# Minibinder variants against a polymerase beta nucleotidyltransferase domain-containing protein

The target was a polymerase beta nucleotidyltransferase domain-containing protein from Butyricicoccus.

Target sequence: MLPTELKTEIASLAYRAGAKRVVLFGSRARNEERPRSDIDLAVFGLPQQMEGMFLDGIDELPTLLKFDVVLIDDWTSADLLAEIRRDEVVIYESA

Starting binder sequence: MSRPAAARLRELGKEFASAYIDWLQEYKILKAAGDRAGIRALGDRYRPRFEAILAKASKIVPPSDSDYRAMALRFQRFKRLISQ

Co-folded model of the target and the binder:
């Protein structure tokens, strides 16, 4: 799982970027991670013009952990979507 | 897109992200130290890796693909940062 402070920073970034939903998936969502495991994020509804801002913000987060960021769109494979939804933990969701 | 092509694209994306974050961590140390020669040498070491991954991805998906765009945006940032 992620520290609460890091989750809060990701949520703030998602809000400012106009994303609809950001979820954690993979080993950290299942609480099966090793201490240095990558952070798997799936980002839904992110306006295309804000993609650079969002990724720059991820790069500036105060962590040494590696982020694997998946920007979800209409072309995202069904297999990947199923993997994400299987274990997803919601970090941010807009009203 | 086929299941093998989608799997290959995702693996390229993971490979890119891993190399990019490794580069960024070293870059931040050199930047804080004011080591411009080190930043340039580091950039020269990583640039071919990023370019090779993007070239492979471009054979699977068009530039409009969101996974490709994510890599390309990070590569643009890489180029911007090493040019300082």
């Amino acid at each position: 799982m992620l520290p609460t402070e890091l989750k809060t920073e990701i949520a703030s970034l998602a809000y400012r970027a106009g994303a609809k939903r950001v979820v954690l998936f993979g080993s950290r969502a299942r609480n099966e991670e090793r201490p240095r495991s990558d952070i798997d994020l799936a980002v839904f509804g992110l306006p295309q013009q804000m993609e650079g801002m969002f990724l720059d913000g991820i790069d500036e987060l105060p962590t040494l952990l590696k982020f694997d960021v998946v920007l979800i769109d209409d072309w995202t494979s069904a297999d990947l979507l199923a993997e994400i939804r299987r274990d997803e933990v919601v970090i941010y969701e807009s009203a | 897109m086929s299941r093998p092509a989608a799997a290959r694209l995702r693996e390229l994306g993971k490979e890119f992200a891993s190399a990019y974050i490794d580069w960024l961590q070293e870059y931040k140390i050199l930047k804080a130290a004011g080591d411009r020669a080190g930043i340039r040498a580091l950039g020269d070491r990583y640039r071919p890796r990023f370019e090779a991954i993007l070239a492979k991805a471009s054979k699977i998906v068009p530039p409009s693909d969101s996974d490709y765009r994510a890599m390309a945006l990070r590569f643009q940032r890489f180029k911007r940062l090493i040019s300082q």

All structures and binding changes here were predicted by a computational model, and none was measured.

1. L73F replaced a leucine on binder helix 3 that rested against target residues E51, G52 and L55. The variant scored far below the starting design, which remained the working design. The model could not place it reliably on the target, so its contacts were unknown. Glycine leaves a shallow hollow in a helix surface, and the one at G52 may have suited leucine better than a broad, rigid ring.

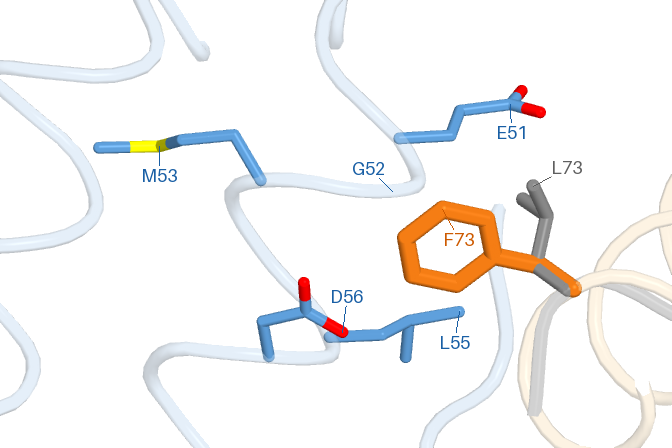
L73F laid onto the earlier pose near target E51, G52 and L55, with the old side chain gray, the new one orange and target residues blue. The close-ups each come from a single predicted structure, whose polar contacts are dashed; a bond that most other predictions lack is treated as absent in the text.

2. R74N changed a helix 3 arginine that formed a salt bridge with target D59. The result was a large predicted loss, and no dependable complex emerged. Asparagine is neutral and much shorter, so it probably had neither the charge nor the reach to stand in for arginine.

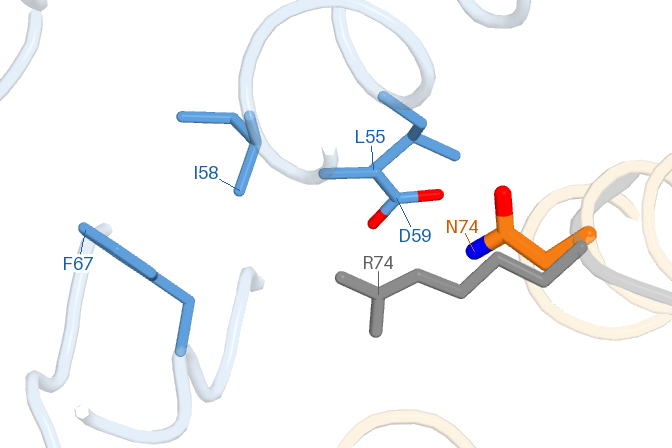
R74N overlaid on the earlier pose, with target L55, I58, D59 and F67.

3. K28I altered a lysine on binder helix 1 that donated a hydrogen bond to the backbone of target D59. It scored far below the working design, with its placement left uncertain. An isoleucine side chain cannot donate that bond, and a branched hydrocarbon was likely a poor match for this acidic stretch of the target.

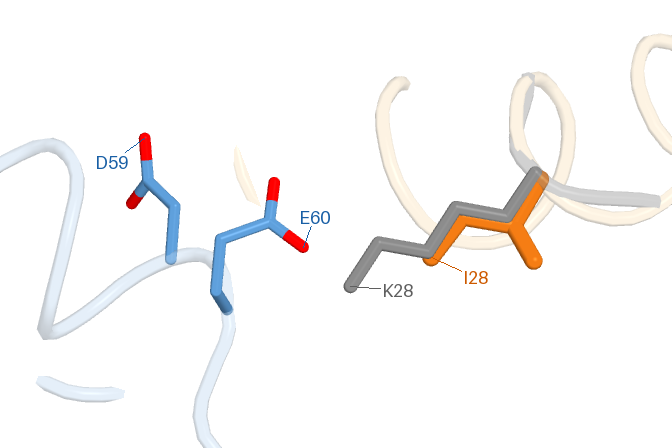
K28I placed on the earlier pose beside target D59 and E60.

4. L73Q put glutamine in place of the leucine lying across target E51, G52 and L55. A large predicted loss followed, without a trustworthy binding geometry. Glutamine is fairly close to leucine in size, which suggested that the site also needed a nonpolar surface. Covering an amide is costly unless it finds hydrogen-bond partners.

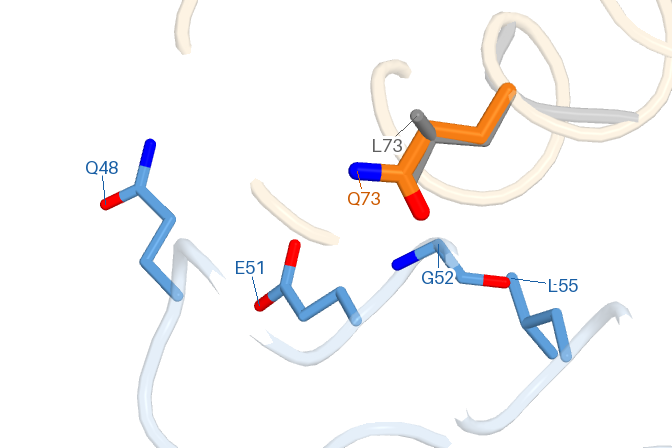
L73Q superimposed on the earlier pose, with target Q48, E51, G52 and L55.

5. R77N removed a helix 3 arginine that made salt bridges with target D56, D59 and E60. This variant scored below the working design. Its contacts could not be assigned with confidence, but a short, neutral side chain presumably gave up the attraction to that cluster of carboxylates.

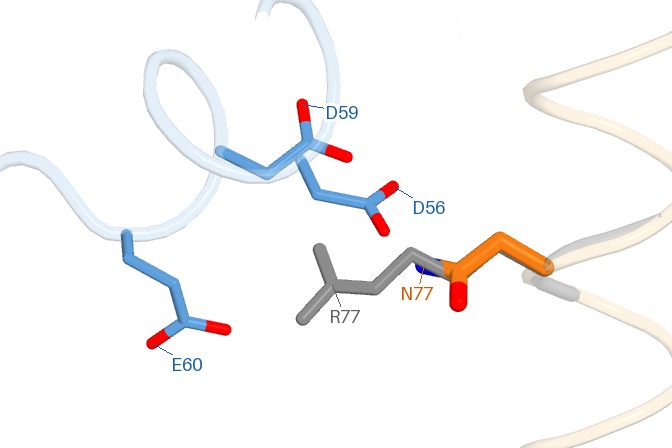
R77N laid onto the earlier pose near target D56, D59 and E60.

6. L73Y substituted tyrosine for the leucine that contacted target E51, G52 and L55. The predicted loss was large, and the model did not settle on a pose. Tyrosine combines the bulk of phenylalanine with a polar tip, so the result fitted a preference for a moderately sized aliphatic residue here.

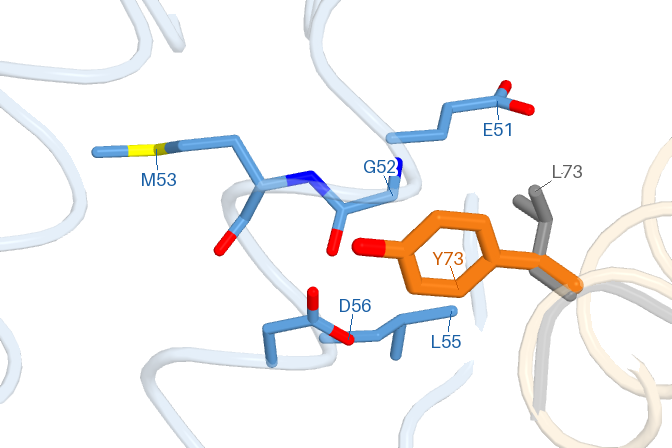
L73Y overlaid on the earlier pose, with target E51, G52, L55 and D56.

7. A17T changed a helix 1 alanine that only grazed target F67. It brought a large predicted gain and was carried into the working design. The threonine made light contact with both F67 and D68 of the target. Its added methyl and hydroxyl groups may have filled space along this strand and offered D68 a polar partner, although such faint contacts did not explain the size of the gain.

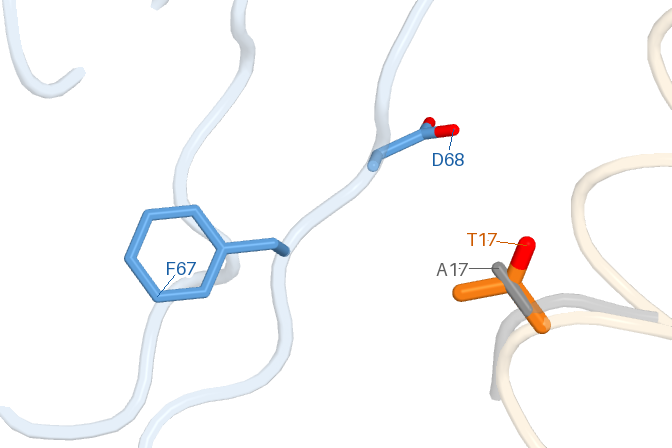
A17T beside target F67 and D68.

8. K28H, made on the design now carrying A17T, replaced the lysine that hydrogen-bonded to the backbone of target D59. The variant scored far below the working design and could not be positioned reliably. Histidine can donate a hydrogen bond, but it is shorter than lysine and mostly uncharged at neutral pH. Together with K28I, this pointed to a need for length and positive charge.

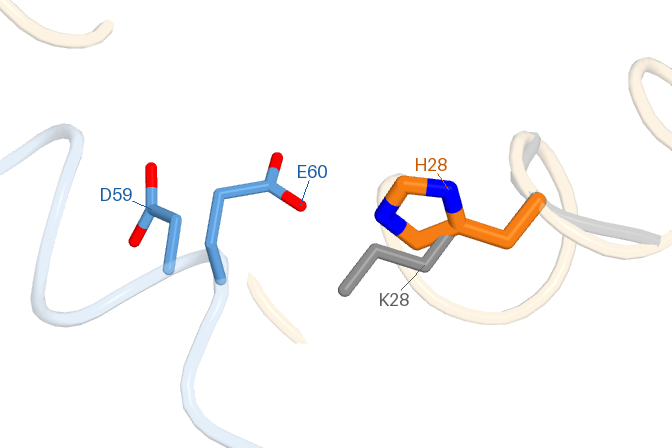
K28H superimposed on the earlier pose near target D59 and E60.

9. R10K exchanged a helix 1 arginine that, in the working design, only brushed target L80 and E83. The outcome was a large predicted loss, with no reliable picture of the complex. Those slight contacts did not account for it. The arginine had paired with target D68 in the starting design, so its reach toward nearby acids may have mattered in a way that charge alone could not replace.

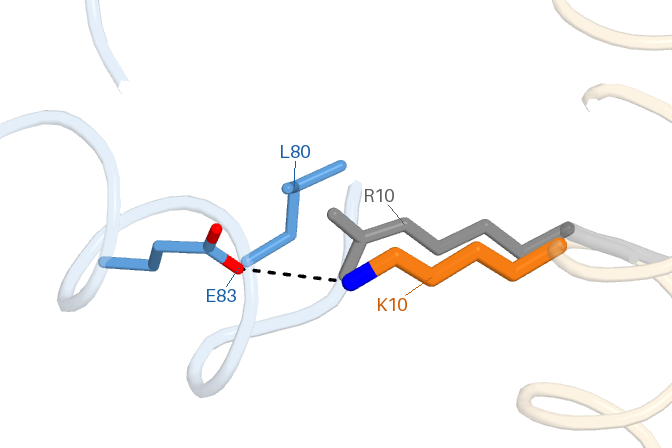
R10K with target L80 and E83.

10. R69K changed a helix 3 arginine that lay against target Q48 and formed a salt bridge with E51. It scored below the working design. The lysine kept the E51 bridge, leaned on that residue and added a bridge to target D73, but no longer rested on Q48. Elsewhere, binder T17 gained packing against target K66 and D68, and binder S66 bonded to target T76, while binder L73 lost its packing against target G52. The fit around Q48 and G52 may have been worth more than the added contacts.

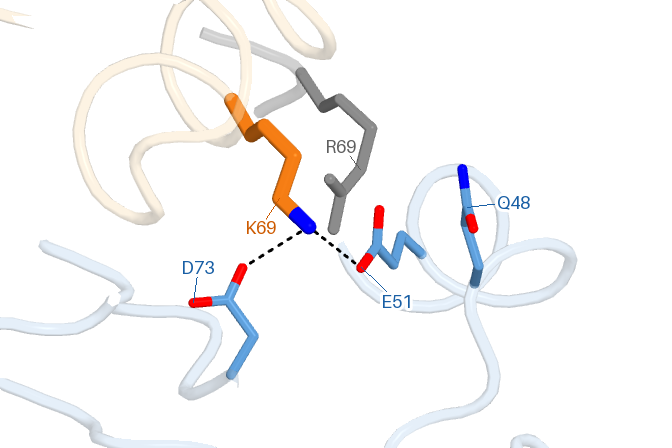
R69K among target Q48, E51 and D73.

11. Y20F removed the hydroxyl from a helix 1 tyrosine that both hydrogen-bonded to target D59 and lay against it. The variant scored above the working design, and Y20F was kept alongside A17T. The ring still contacted D59, and binder I21 now did too, whereas binder L24 lost that contact and binder R77 lost its packing and salt bridge with target D56. The contacts gave no clear explanation. Possibly the hydrogen bond had not repaid the cost of stripping water from the hydroxyl.

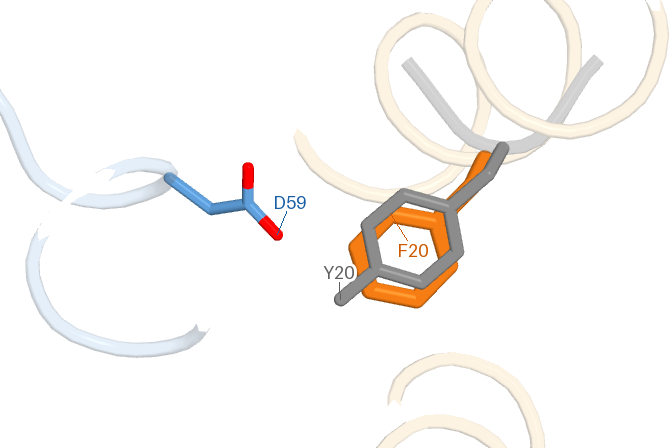
Y20F next to target D59.

12. A70V enlarged a helix 3 alanine that scarcely reached target L55 and L71. This gave a predicted gain, and the mutation joined A17T+Y20F in the working design. Valine packed against both leucines. Binder L24 also regained contact with target D59, while binder S66 lost its packing against target L71. The extra methyl groups probably filled a hydrophobic gap between the target's helix and strand.

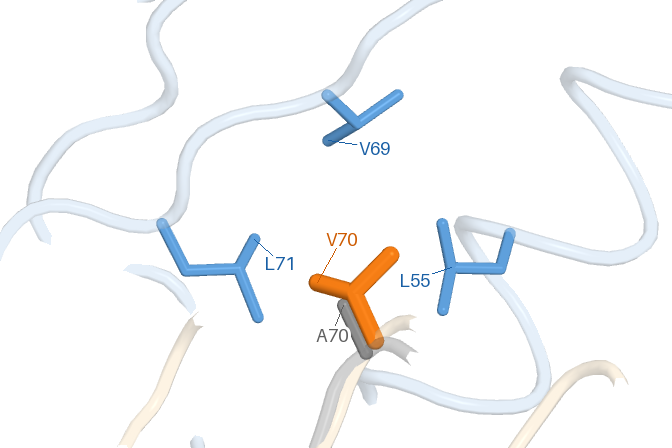
A70V with target L55, V69 and L71.

13. Q25R replaced a helix 1 glutamine that hydrogen-bonded to the backbone of target L64. The variant scored about level with the working design and was not adopted. Arginine made the same backbone bond, and binder S66 again rested against target L71. Either long donor seemed able to serve this loop, with no evident benefit from the added charge.

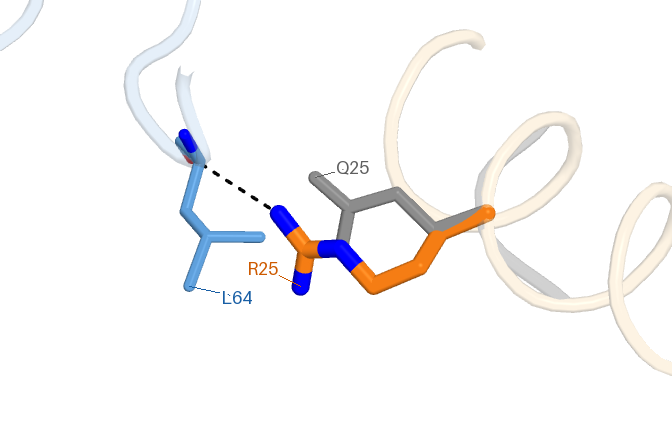
Q25R beside target L64.

14. L73R introduced arginine where leucine sat against target E51, G52 and L55. It scored far below the working design, and its bound arrangement was unresolved. Although acidic target residues lay nearby, a long, charged side chain apparently could not make up for leucine's close nonpolar fit.

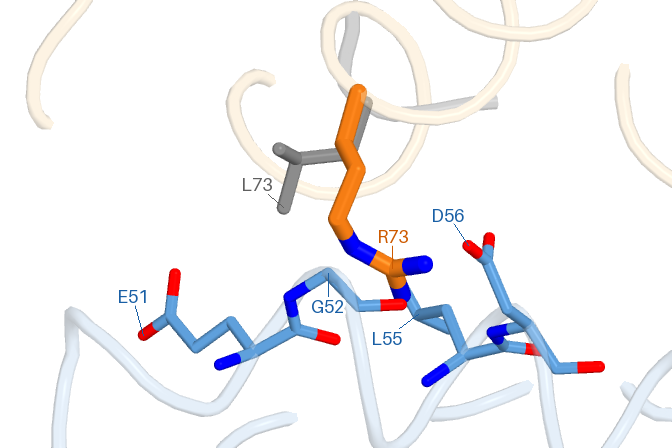
L73R laid onto the earlier pose, with target E51, G52, L55 and D56.

15. S66F changed a helix 3 serine that hydrogen-bonded to the backbone of target L71. A large predicted loss resulted. Phenylalanine gave up that bond and packed against target V70, T76 and L80. Binder S18, R69 and R77 gained contacts with target K66, D73 and D56, respectively. However, the salt bridges from binder R3 to target D79 and from binder K14 to target D40 disappeared, as did the packing of binder T17 against target D68. Making room for the ring probably shifted the binder at the expense of helix 1.

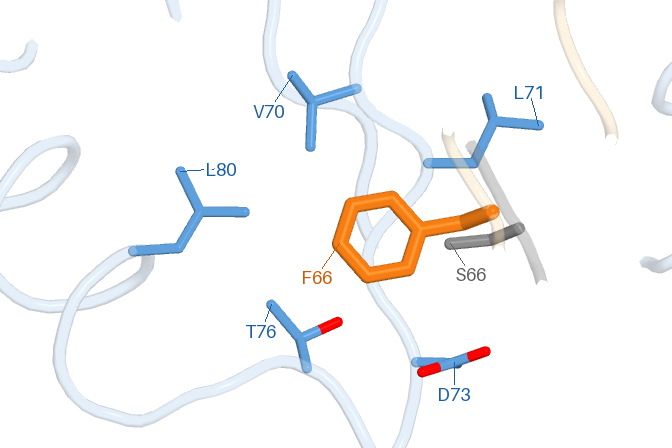
S66F among target V70, L71, D73, T76 and L80.

16. R69H put histidine in place of the arginine that contacted target Q48 and paired with E51. The variant scored far below the working design and yielded no convincing pose. A short, largely neutral ring was probably unable to maintain the salt bridge while also covering Q48.

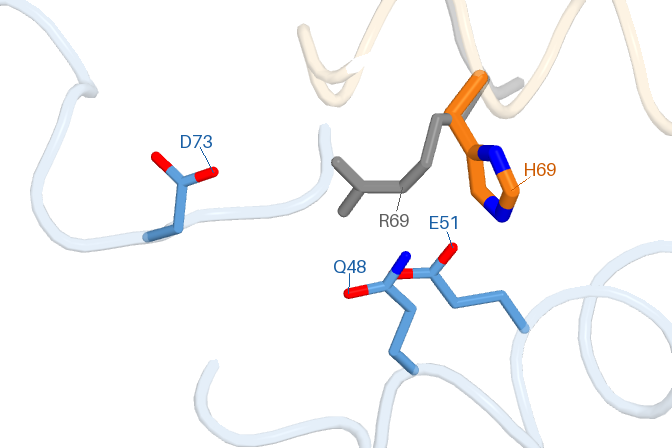
R69H overlaid on the earlier pose near target Q48, E51 and D73.

17. R69M swapped the same arginine, with its Q48 packing and E51 salt bridge to the target, for methionine. The model predicted a large loss and left the contacts uncertain. Methionine is long and flexible but carries no charge. Since lysine had cost less than either methionine or histidine, albeit in an earlier working design, positive charge appeared important here, with arginine's shape adding to it.

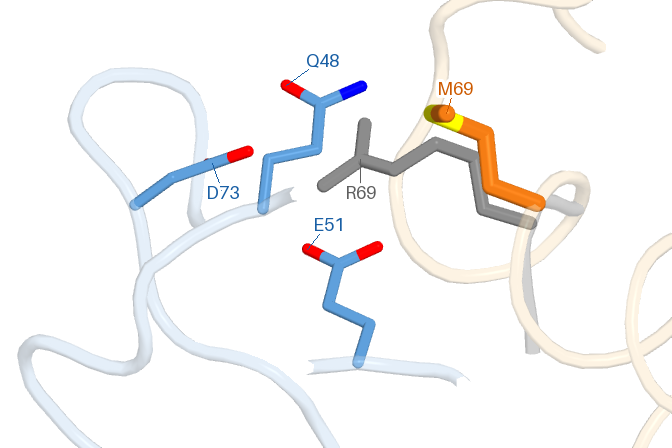
R69M placed on the earlier pose, with target Q48, E51 and D73.

18. K28R replaced the helix 1 lysine, which in the current working design formed a salt bridge with target E60. Predicted binding was essentially unchanged, so lysine stayed. Arginine kept the E60 bridge and added a hydrogen bond to the backbone of target D59, while binder S66 picked up packing against target L71. Set against the isoleucine and histidine results, this suggested that either long, positive side chain would do.

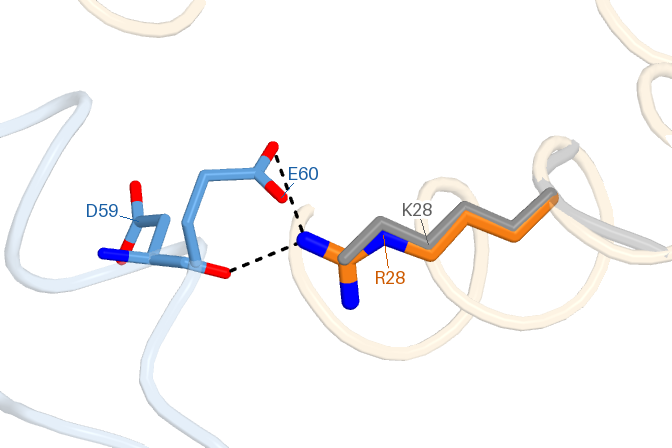
K28R beside target D59 and E60.

19. R77F substituted phenylalanine for the helix 3 arginine, which by then lay against target E60 and formed a salt bridge with it. The variant scored far below the working design, and no pose could be trusted. As with R77N, losing the positive charge was the likely cause, and a hydrophobic ring beside carboxylates may have added to the penalty.

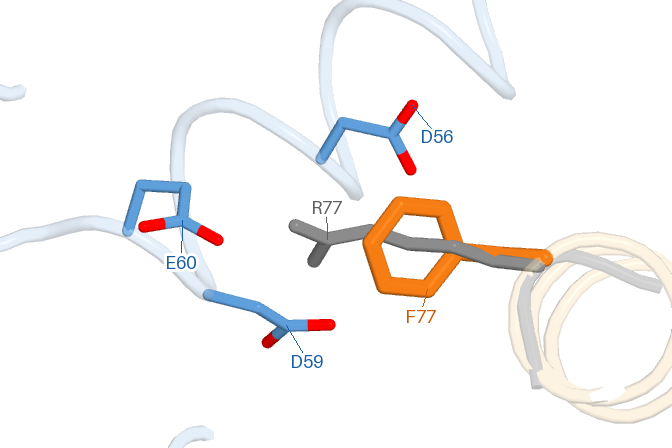
R77F superimposed on the earlier pose near target D56, D59 and E60.

The best design overall was A17T+Y20F+A70V. It scored far above the starting design, and its interface was predicted with confidence.

Final binder sequence: MSRPAAARLRELGKEFTSAFIDWLQEYKILKAAGDRAGIRALGDRYRPRFEAILAKASKIVPPSDSDYRVMALRFQRFKRLISQ

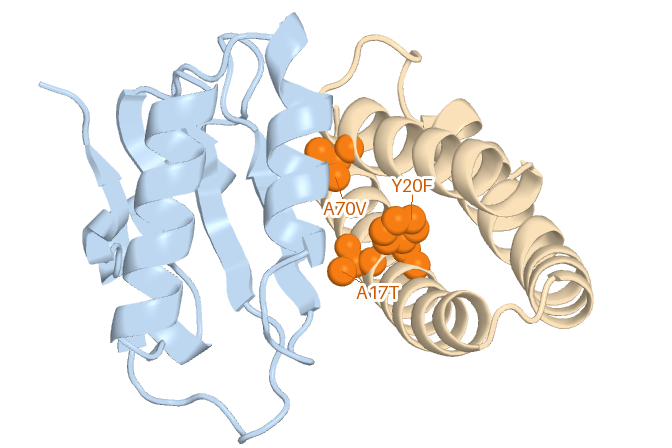
The whole final complex, with the target pale blue, the binder pale orange and the side chains of A17T+Y20F+A70V as orange spheres.

The predictions favored a binder that used helices 1 and 3 to present closely fitted nonpolar side chains, flanked by long positive ones. On helix 3, that meant valine at position 70 against target L55 and L71, and leucine at 73 over target G52. On helix 1, threonine was preferred to alanine at 17, where it packed against and hydrogen-bonded to target D68 in the final model. Phenylalanine was preferred to tyrosine at 20, beside target D59.

For the target's acidic residues, the model favored arginine at binder positions 10, 69, 74 and 77, which ended up paired with target E83, E51, D59 and E60, respectively. Binder position 28 accepted lysine or arginine. Hydrogen bonds to the target backbone came from a small serine at 66 and from glutamine or arginine at 25. Binder R3, K14, S18, I21, D22 and L24 also contacted the target in the final model, but were never varied.

The predictions argued against aromatic, polar or charged replacements at binder position 73, neutral residues at 28, 69, 74 or 77, lysine at 10 or 69, and a bulky ring at 66. Extra contacts did not by themselves bring a predicted gain. The favored mutations were small adjustments of shape and polarity that left the binder's charged residues in place.